# Reading a minibinder interface, one substitution at a time

The target was the SUF system NifU family Fe-S cluster assembly protein.

Target sequence: MSNLHDLYQEILLEHNNRPRNFRILEDANRQADGYNPLCGDQITVYLRVEDDVIADAAFQGVGCAISRASASMLTQSVMGQTVAKAEEIFEGFHALITDPDADVDFDLLGDLEVLSGVSAYPTRIKCAVLAWHTLTAAIEGKGDSVTTE

Starting binder sequence: DIREAIREFFEEIFEEMDEAVAELFEIYRELEDDDDDEEDEELQELFGRANDALDFFIILLQSGDGGDFEEIVRIVARIFQLLAELAEELRRRR

In silico complex, binder last:
Amino acid sequence: MSNLHDLYQEILLEHNNRPRNFRILEDANRQADGYNPLCGDQITVYLRVEDDVIADAAFQGVGCAISRASASMLTQSVMGQTVAKAEEIFEGFHALITDPDADVDFDLLGDLEVLSGVSAYPTRIKCAVLAWHTLTAAIEGKGDSVTTE
Amino acid sequence: DIREAIREFFEEIFEEMDEAVAELFEIYRELEDDDDDEEDEELQELFGRANDALDFFIILLQSGDGGDFEEIVRIVARIFQLLAELAEELRRRR
Repeated sequence: MSNLHDLYQEILLEHNNRPRNFRILEDANRQADGYNPLCGDQITVYLRVEDDVIADAAFQGVGCAISRASASMLTQSVMGQTVAKAEEIFEGFHALITDPDADVDFDLLGDLEVLSGVSAYPTRIKCAVLAWHTLTAAIEGKGDSVTTE
Repeated sequence: DIREAIREFFEEIFEEMDEAVAELFEIYRELEDDDDDEEDEELQELFGRANDALDFFIILLQSGDGGDFEEIVRIVARIFQLLAELAEELRRRR
């Protein structure tokens, strides 16, 4: 078995090659689009929010491996959680990838930890956060597009 | 020491390649042609592959394992090949 970073790579490959909840959600009551103009990443996040709980989450789009894996892990992380919990997860993830010295709760983040290496590469941070900013827009219910600029 | 110096060298290569892909993408956006959908789709796939390779390049750079240098070299070669293909496809459109 390989070292810890080999495991992180394997998890990223799995989410990139077989992204979770990569589909249109026809019964979504929340939706938003996100765009990263630096590399052309474009995603749509779909949610079904019932009584402040994200009952279902899905995404569609085109993008790089980091953006696709981040979106895949997002849907797994927030499925079945309250909106408040999903926001807590995003705050922890954002700290993980924007501050290499941040003290983050890895029990909260789970597989999202595999993206910790992007913190050293500002252009790739935008790839990792695109889905999460799109999630925030979807939760607000405005249907607006967001960008990482 | 020597391992760190090699890692810093590859980080510089990453930055140059990342910049090159971004510059080619900017050119692509300025040249986009609705009448040639098949070539646009091919370019989009090539950019996708290039950005994927750049993503995995940085993931490998975060590893401290000396065996990762062989894989990094393979990814660098892949990105050079993709850059050449992108440049040729964009040149054909001018």

Every structure and outcome here came from a computer model's prediction, and none was measured at the bench.

## 1. Glu11Asp/Phe14Gln/Asp68Ser

Let us begin on the binder's first helix, where Glu11 hydrogen-bonded to target Tyr121 and Phe14 lay against target Tyr121 and Arg124. Binder Asp68, in a loop, had no regular partner.

Together, the substitutions were predicted to be deleterious, so the starting design remained our reference, the best so far. Both new helix residues still reached target Tyr121, but Gln14 missed target Arg124, and binder Asp18 lost its hydrogen bond to target Thr123. Removing the aromatic ring may have hurt, though this step did not isolate it.

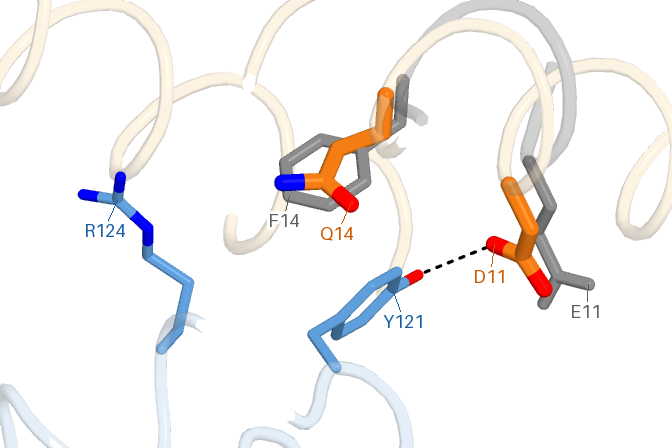
Phe14Gln and Glu11Asp, with old side chains in gray, new ones in orange, and target Tyr121 and Arg124 in blue. Each close-up shows one of several predicted models, with close polar atoms joined by dashes; a bond that most other predictions lack is treated as absent in the text.

## 2. Gly48Arg

Gly48, on the binder's second helix, made no consistent contact with the target.

Arginine was predicted to be beneficial and entered the reference. It only grazed target Val62 and Gly63, which hardly explained the gain. Since glycine favors helices much less than arginine does, a steadier helix was one possible reason.

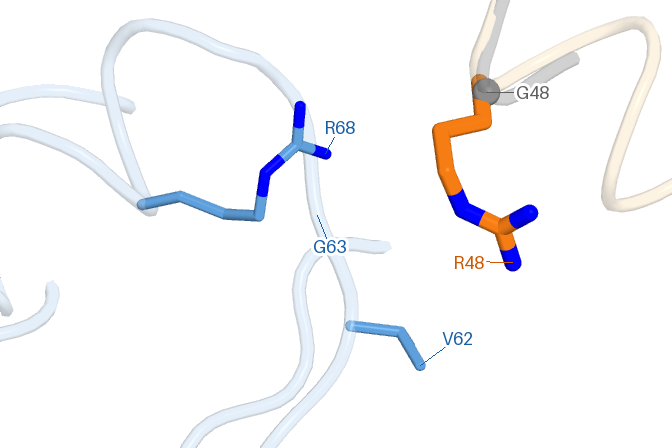
Gly48Arg beside target Val62, Gly63 and Arg68.

## 3. Leu54Val

Further along that helix, binder Leu54 rested against target Arg124.

This substitution was predicted to be deleterious. Valine kept the contact, while binder Asn51 gained target Cys39 and binder Phe56 lost target Leu12. Valine is shorter and branches close to the backbone, so it may have altered how the helix sat.

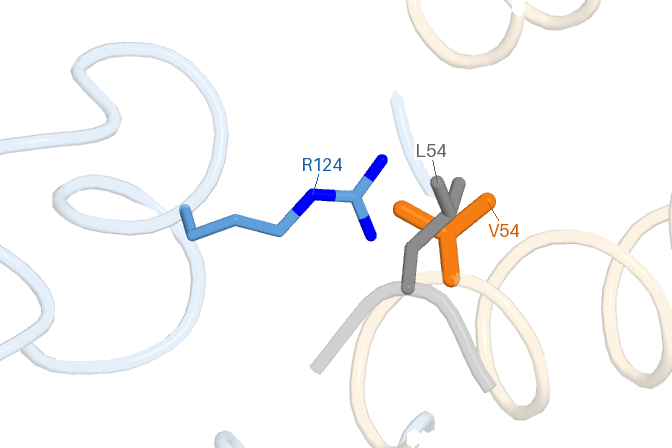
Leu54Val beside target Arg124.

## 4. Phe25Leu/Ser63Ile/Asp65Leu

Binder Phe25 covered the target's Leu38, Cys39 and Gly40. In the binder's loop, Ser63 and Asp65 brushed target His5 and Ser2, respectively.

The combination was predicted to be strongly deleterious. Leu25 reached only target Leu38, and Leu65 found no steady partner. Ile63 settled against target Gln9, which binder Ile59 no longer met. Either the missing ring or the greasier loop could have been responsible.

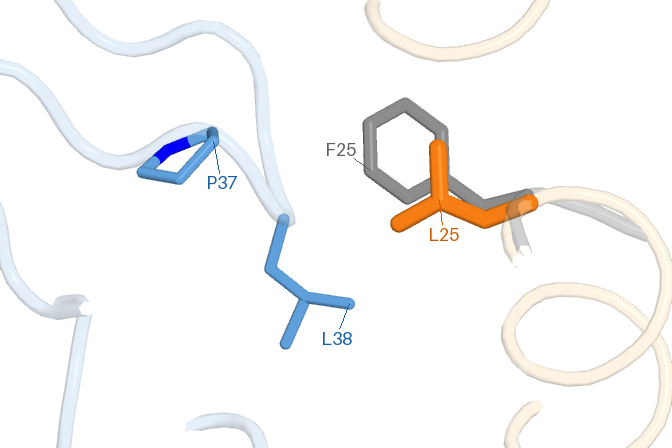
Phe25Leu near target Pro37 and Leu38, with the old binder overlaid on the new pose.

## 5. Glu11Phe/Leu54Lys/Ile59Val

In the reference, Glu11 lightly touched target Tyr121, Leu54 leaned on target Arg124, and Ile59 met target Gln9 and Leu12.

These substitutions were predicted to be strongly deleterious. The binder could no longer be placed reliably, so there were no new contacts to read. A lysine beside the target's positively charged Arg124 was one suspect, but the other changes could not be excluded.

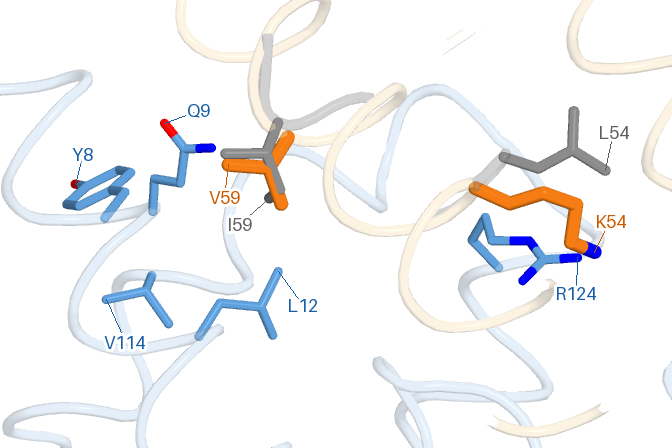
Ile59Val and Leu54Lys with target Tyr8, Gln9, Leu12, Val114 and Arg124.

## 6. Phe14Arg/Phe25Glu/Ile58Val

Now consider three hydrophobic binder residues. Phe14 touched target Tyr121, Phe25 spanned target Leu38 to Gly40, and Ile58 sat against target Tyr121 and Arg124.

Replacing them was predicted to be strongly deleterious, and the binder shifted. Glu25 formed a salt bridge with target Lys126, and Val58 added target Ile66, but the second helix lost contacts with target Gln9, Leu12 and Gly117. Notice that new contacts did not guarantee improvement. Trading aromatic rings for charges may have cost more than it returned.

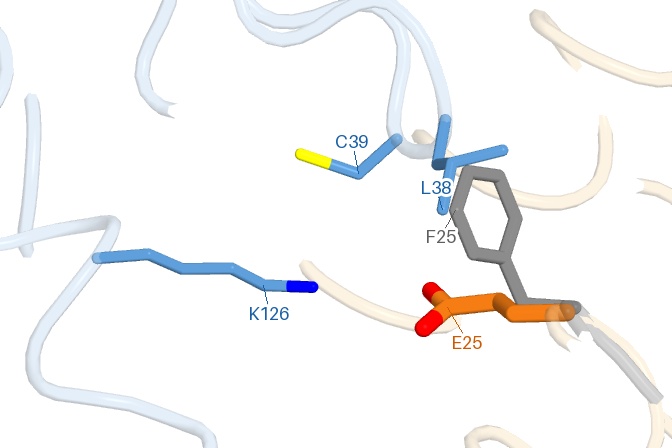
Phe25Glu near target Leu38, Cys39 and Lys126, with the old binder overlaid on the new pose.

## 7. Ser63Gly

Back in the binder's loop, Ser63 made only glancing contact with target His5.

Removing its side chain was predicted to be neutral, and the reference stood. Glycine brushed the same histidine, suggesting that the serine hydroxyl had contributed little.

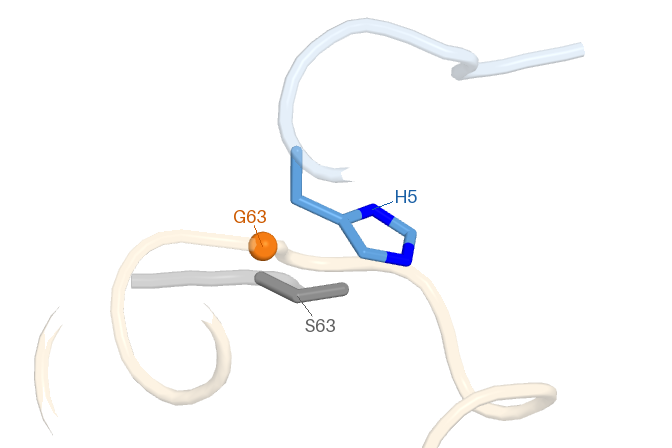
Ser63Gly beside target His5.

## 8. Leu60Tyr/Gln62Met/Ser63Gly

Binder Leu60 and Ser63 skimmed target Gln9 and His5, respectively. Binder Gln62 touched target His5 and Gly117, with a backbone hydrogen bond to that histidine and another hydrogen bond to target Ser116.

This set was predicted to be beneficial, and all three were carried forward. In a shifted pose, Tyr60 lay against target Leu13 and made a backbone hydrogen bond to target Gln9, while Met62 covered target Gly117 and Val118. Binder Phe14 regained target Arg124, although binder Phe25 left target Cys39 and Gly40. Better hydrophobic packing was a plausible explanation. The glycine had been neutral alone, but neither of its companions was tried separately.

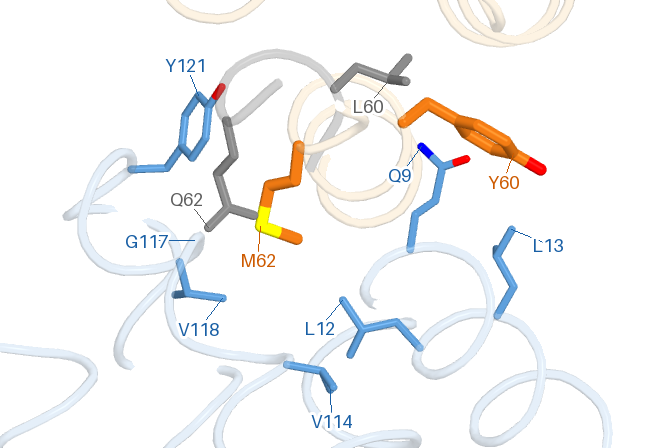
Gln62Met and Leu60Tyr among target Gln9, Leu12, Leu13, Val114, Gly117, Val118 and Tyr121.

## 9. Asp55Lys

Binder Asp55 nestled among target Cys64, Ala65, Ile66 and Cys127. It hydrogen-bonded to the target backbone at Ala65 and Ile66 and formed a salt bridge with target Arg124.

Lysine was predicted to be strongly deleterious, leaving no trustworthy arrangement of the complex. A long, positive side chain probably fitted poorly into this confined spot next to an arginine.

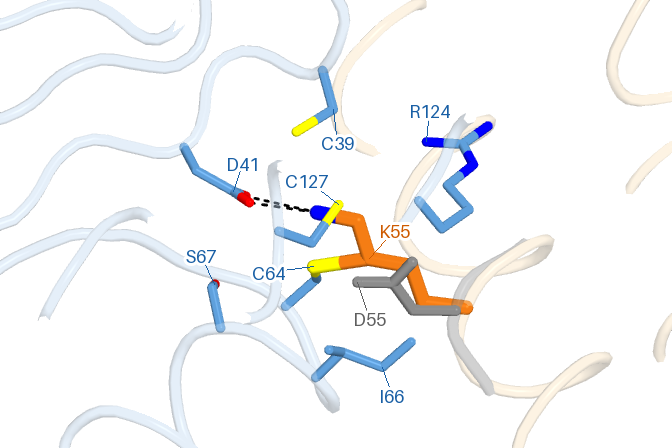
Asp55Lys among target Cys39, Asp41, Cys64, Ile66, Ser67, Arg124 and Cys127.

## 10. Asp52Thr

One helical turn away, binder Asp52 touched target Cys64, hydrogen-bonded to the backbone of target Ala65, and paired with the charge of target Arg68.

The change was predicted to be deleterious. Threonine stayed against the cysteine but made neither polar interaction, and losing at least one of them was the likely cost.

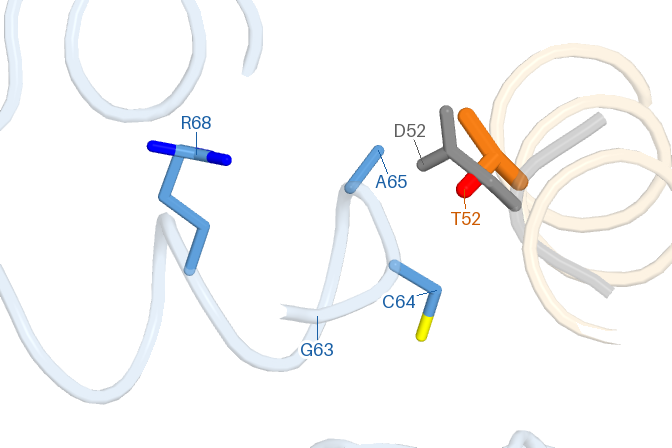
Asp52Thr with target Gly63, Cys64, Ala65 and Arg68.

## 11. Leu54Thr/Asp55Leu

Both binder residues met target Arg124, Leu54 by packing and Asp55 by charge. The aspartate also held the target backbone at Ala65 and Ile66.

The pair was predicted to be strongly deleterious, and the binder's position became uncertain. Leucine at 55 may have pushed nonpolar bulk against backbone groups that needed hydrogen bonds, while threonine at 54 may have weakened the helix.

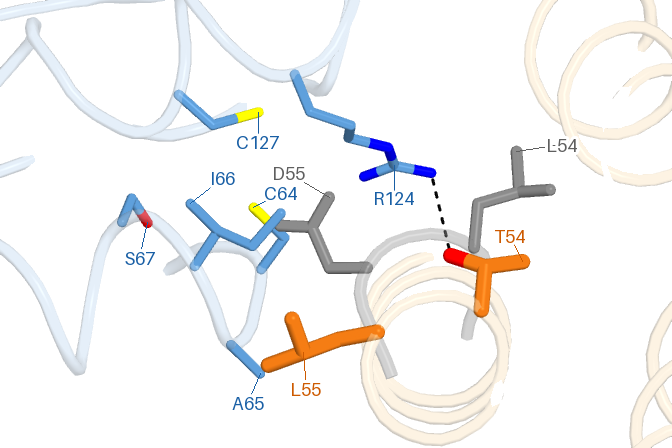
Asp55Leu and Leu54Thr with target Cys64, Ala65, Ile66, Ser67, Arg124 and Cys127.

## 12. Asp18Val/Ile59Val

Binder Asp18 hydrogen-bonded to target Thr123 and made a salt bridge with target Arg124. Binder Ile59 lay across target Leu12, Leu13 and Ile66, with a backbone hydrogen bond to target Gln9.

The two valines were predicted to be deleterious. Val18 merely rested on the threonine. Val59 kept the backbone bond and target Leu13 but fell short of the other hydrophobic partners. Both losses could have mattered.

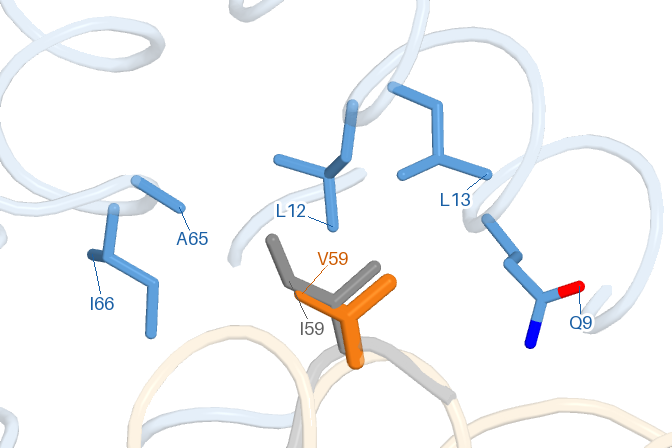
Ile59Val with target Gln9, Leu12, Leu13, Ala65 and Ile66.

## 13. Asp52Asn

Recall that binder Asp52 engaged the target's Cys64, the backbone of its Ala65, and the charge of its Arg68.

Asparagine was predicted to be neutral, so the reference kept aspartate. The salt bridge disappeared, while the cysteine contact and backbone hydrogen bond survived. Set beside threonine, this suggested that the hydrogen bond mattered more than the charge.

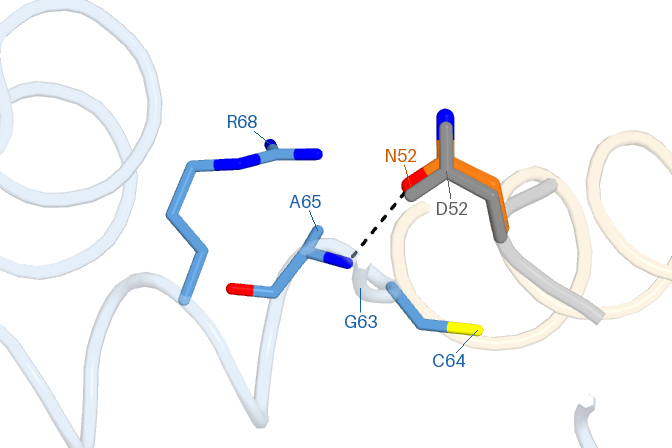
Asp52Asn with target Gly63, Cys64, Ala65 and Arg68.

## 14. Phe25Tyr/Leu54Ala/Gly63Asp

Here binder Phe25 touched target Leu38, binder Leu54 met target Arg124, and binder Gly63 skirted target His5, Asp6 and Gln9.

The trio was predicted to be deleterious. Tyr25 added a hydrogen bond to the backbone of target Pro37, but Ala54 scarcely reached the arginine. Asp63 pressed on target His5, and binder Gly64 lost its backbone hydrogen bond to target Asp6. Thinner packing at 54 or a disturbed loop might have explained the result.

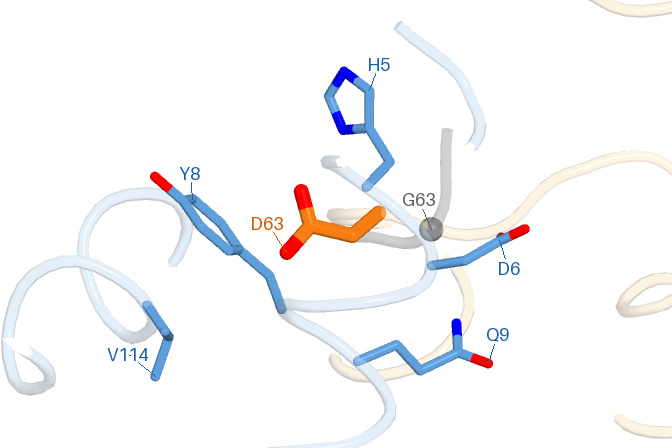
Binder Gly63Asp near target His5, Asp6, Tyr8, Gln9 and Val114.

## 15. Asp52Ser

This step returned to binder Asp52 and its target partners, Cys64, Ala65 and Arg68.

Serine was predicted to be deleterious. Like threonine, it kept only the cysteine contact. A short hydroxyl side chain apparently could not reach the target backbone as aspartate and asparagine did.

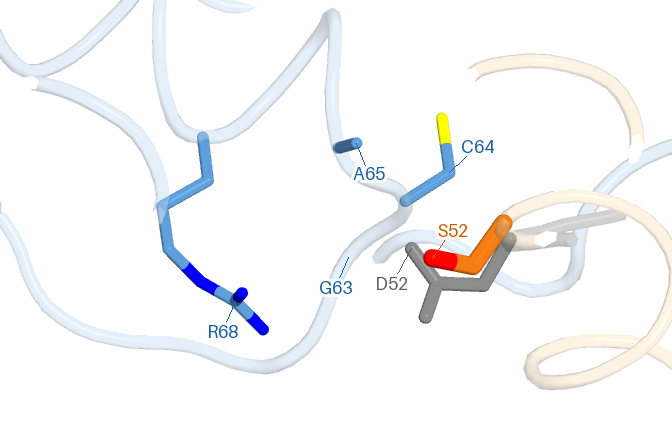
Asp52Ser with target Gly63, Cys64, Ala65 and Arg68.

## 16. Asp18Ala/Phe47Tyr

Binder Asp18 linked target Thr123 and Arg124, while binder Phe47 just grazed target Cys39.

These substitutions were predicted to be deleterious. Tyr47 lay against target Leu38 and Cys39 and hydrogen-bonded to the leucine's backbone, but Ala18 gave up both polar links. Binder Ile59 and Met62 also lost target Ile66 and Val118, respectively. Together with step 12, this hinted that Asp18 was valuable, although it was never changed alone.

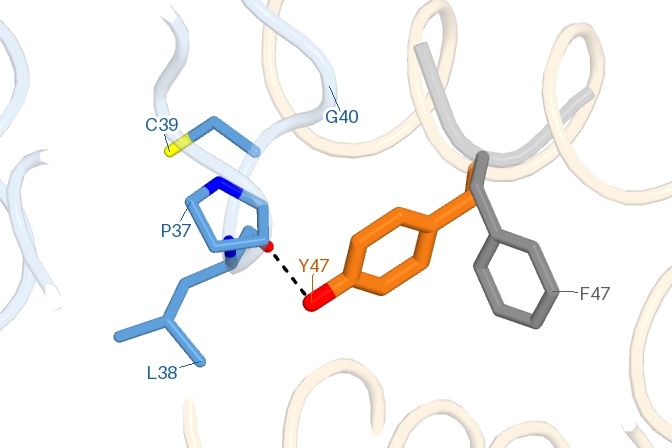
Phe47Tyr beside target Pro37, Leu38, Cys39 and Gly40.

## 17. Phe25Tyr

The ring of binder Phe25 rested on target Leu38.

Adding a hydroxyl was predicted to be neutral, and phenylalanine stayed. Tyrosine kept that contact, touched target Pro37 and hydrogen-bonded to its backbone, perhaps only replacing a bond to water. The setback in step 14 therefore probably came from the other substitutions.

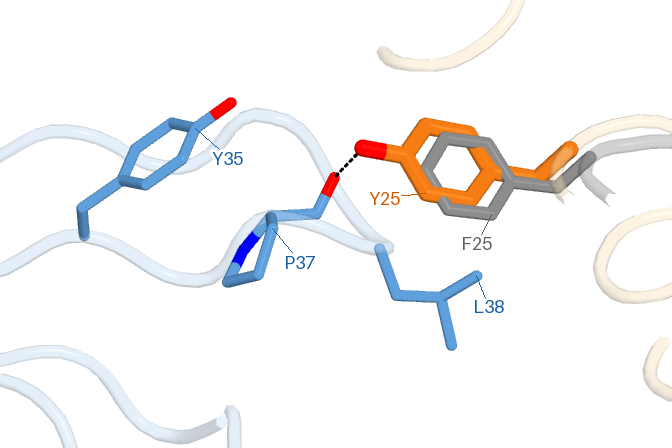
Phe25Tyr beside target Tyr35, Pro37 and Leu38.

## 18. Asp55Ser/Ile58Val

Binder Asp55 held the backbone of target Ala65 and Ile66 and formed its salt bridge with target Arg124. Binder Ile58 sat among target Ile66, Tyr121 and Arg124.

The pair was predicted to be beneficial and became the reference. Ser55 lost the backbone bonds and salt bridge, but stayed against target Cys64, Ala65 and Ile66 and hydrogen-bonded to the arginine. Val58 kept the same partners, and binder Asp18 gained packing against target Thr123. A small, uncharged polar group may have been easier to bury at 55, though neither substitution could be credited alone.

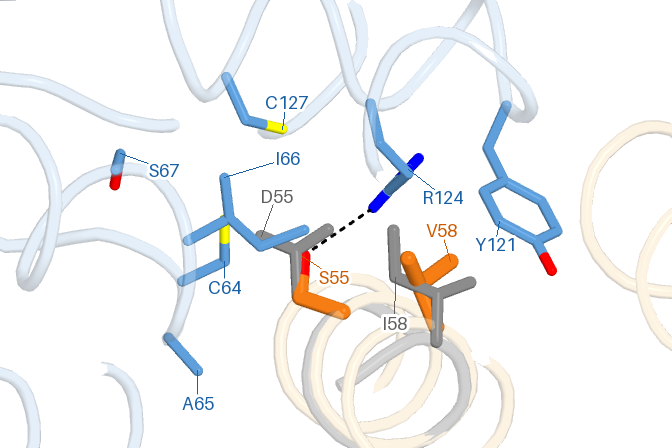
Asp55Ser and Ile58Val with target Cys64, Ala65, Ile66, Ser67, Tyr121, Arg124 and Cys127.

## What the predictions favored

The best design carried Gly48Arg/Asp55Ser/Ile58Val/Leu60Tyr/Gln62Met/Ser63Gly. It was predicted to be far better than the start, with a confidently modelled interface.

Final binder sequence: DIREAIREFFEEIFEEMDEAVAELFEIYRELEDDDDDEEDEELQELFRRANDALSFFVIYLMGGDGGDFEEIVRIVARIFQLLAELAEELRRRR

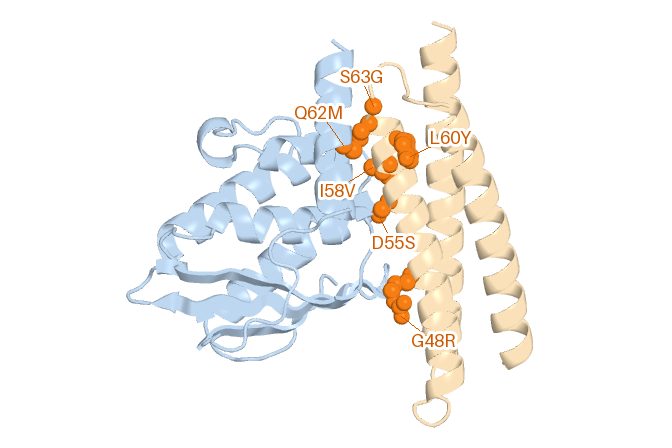
The whole final complex, with the target pale blue, the binder pale orange, and side chains that differ from the start as orange spheres.

So what did this target want? Along the binder's second helix, which carried most of the interface, the predictions favored a compact polar center. That meant aspartate or asparagine at 52 to reach the backbone of target Ala65, and a small polar residue at 55 beside target Arg124. Around it they favored hydrophobic side chains: leucine at 54, valine or isoleucine at 58, and isoleucine at 59 against target Leu12, Leu13 and Ile66. Arginine did better than glycine at binder position 48, and Tyr60, Met62 and Gly63 were favored as a set.

On the binder's first helix, the evidence came mostly from combined substitutions. It pointed toward aromatic rings at 14 and 25, facing target Tyr121 and Leu38, and aspartate at 18 for target Thr123 and Arg124.

The predictions argued against short hydroxyl side chains at binder position 52, against shrinking Leu54, and against replacing the first helix's two interface rings with charges. Most clearly, they disfavored a long, positive side chain at 55, and probably bulk of any kind there.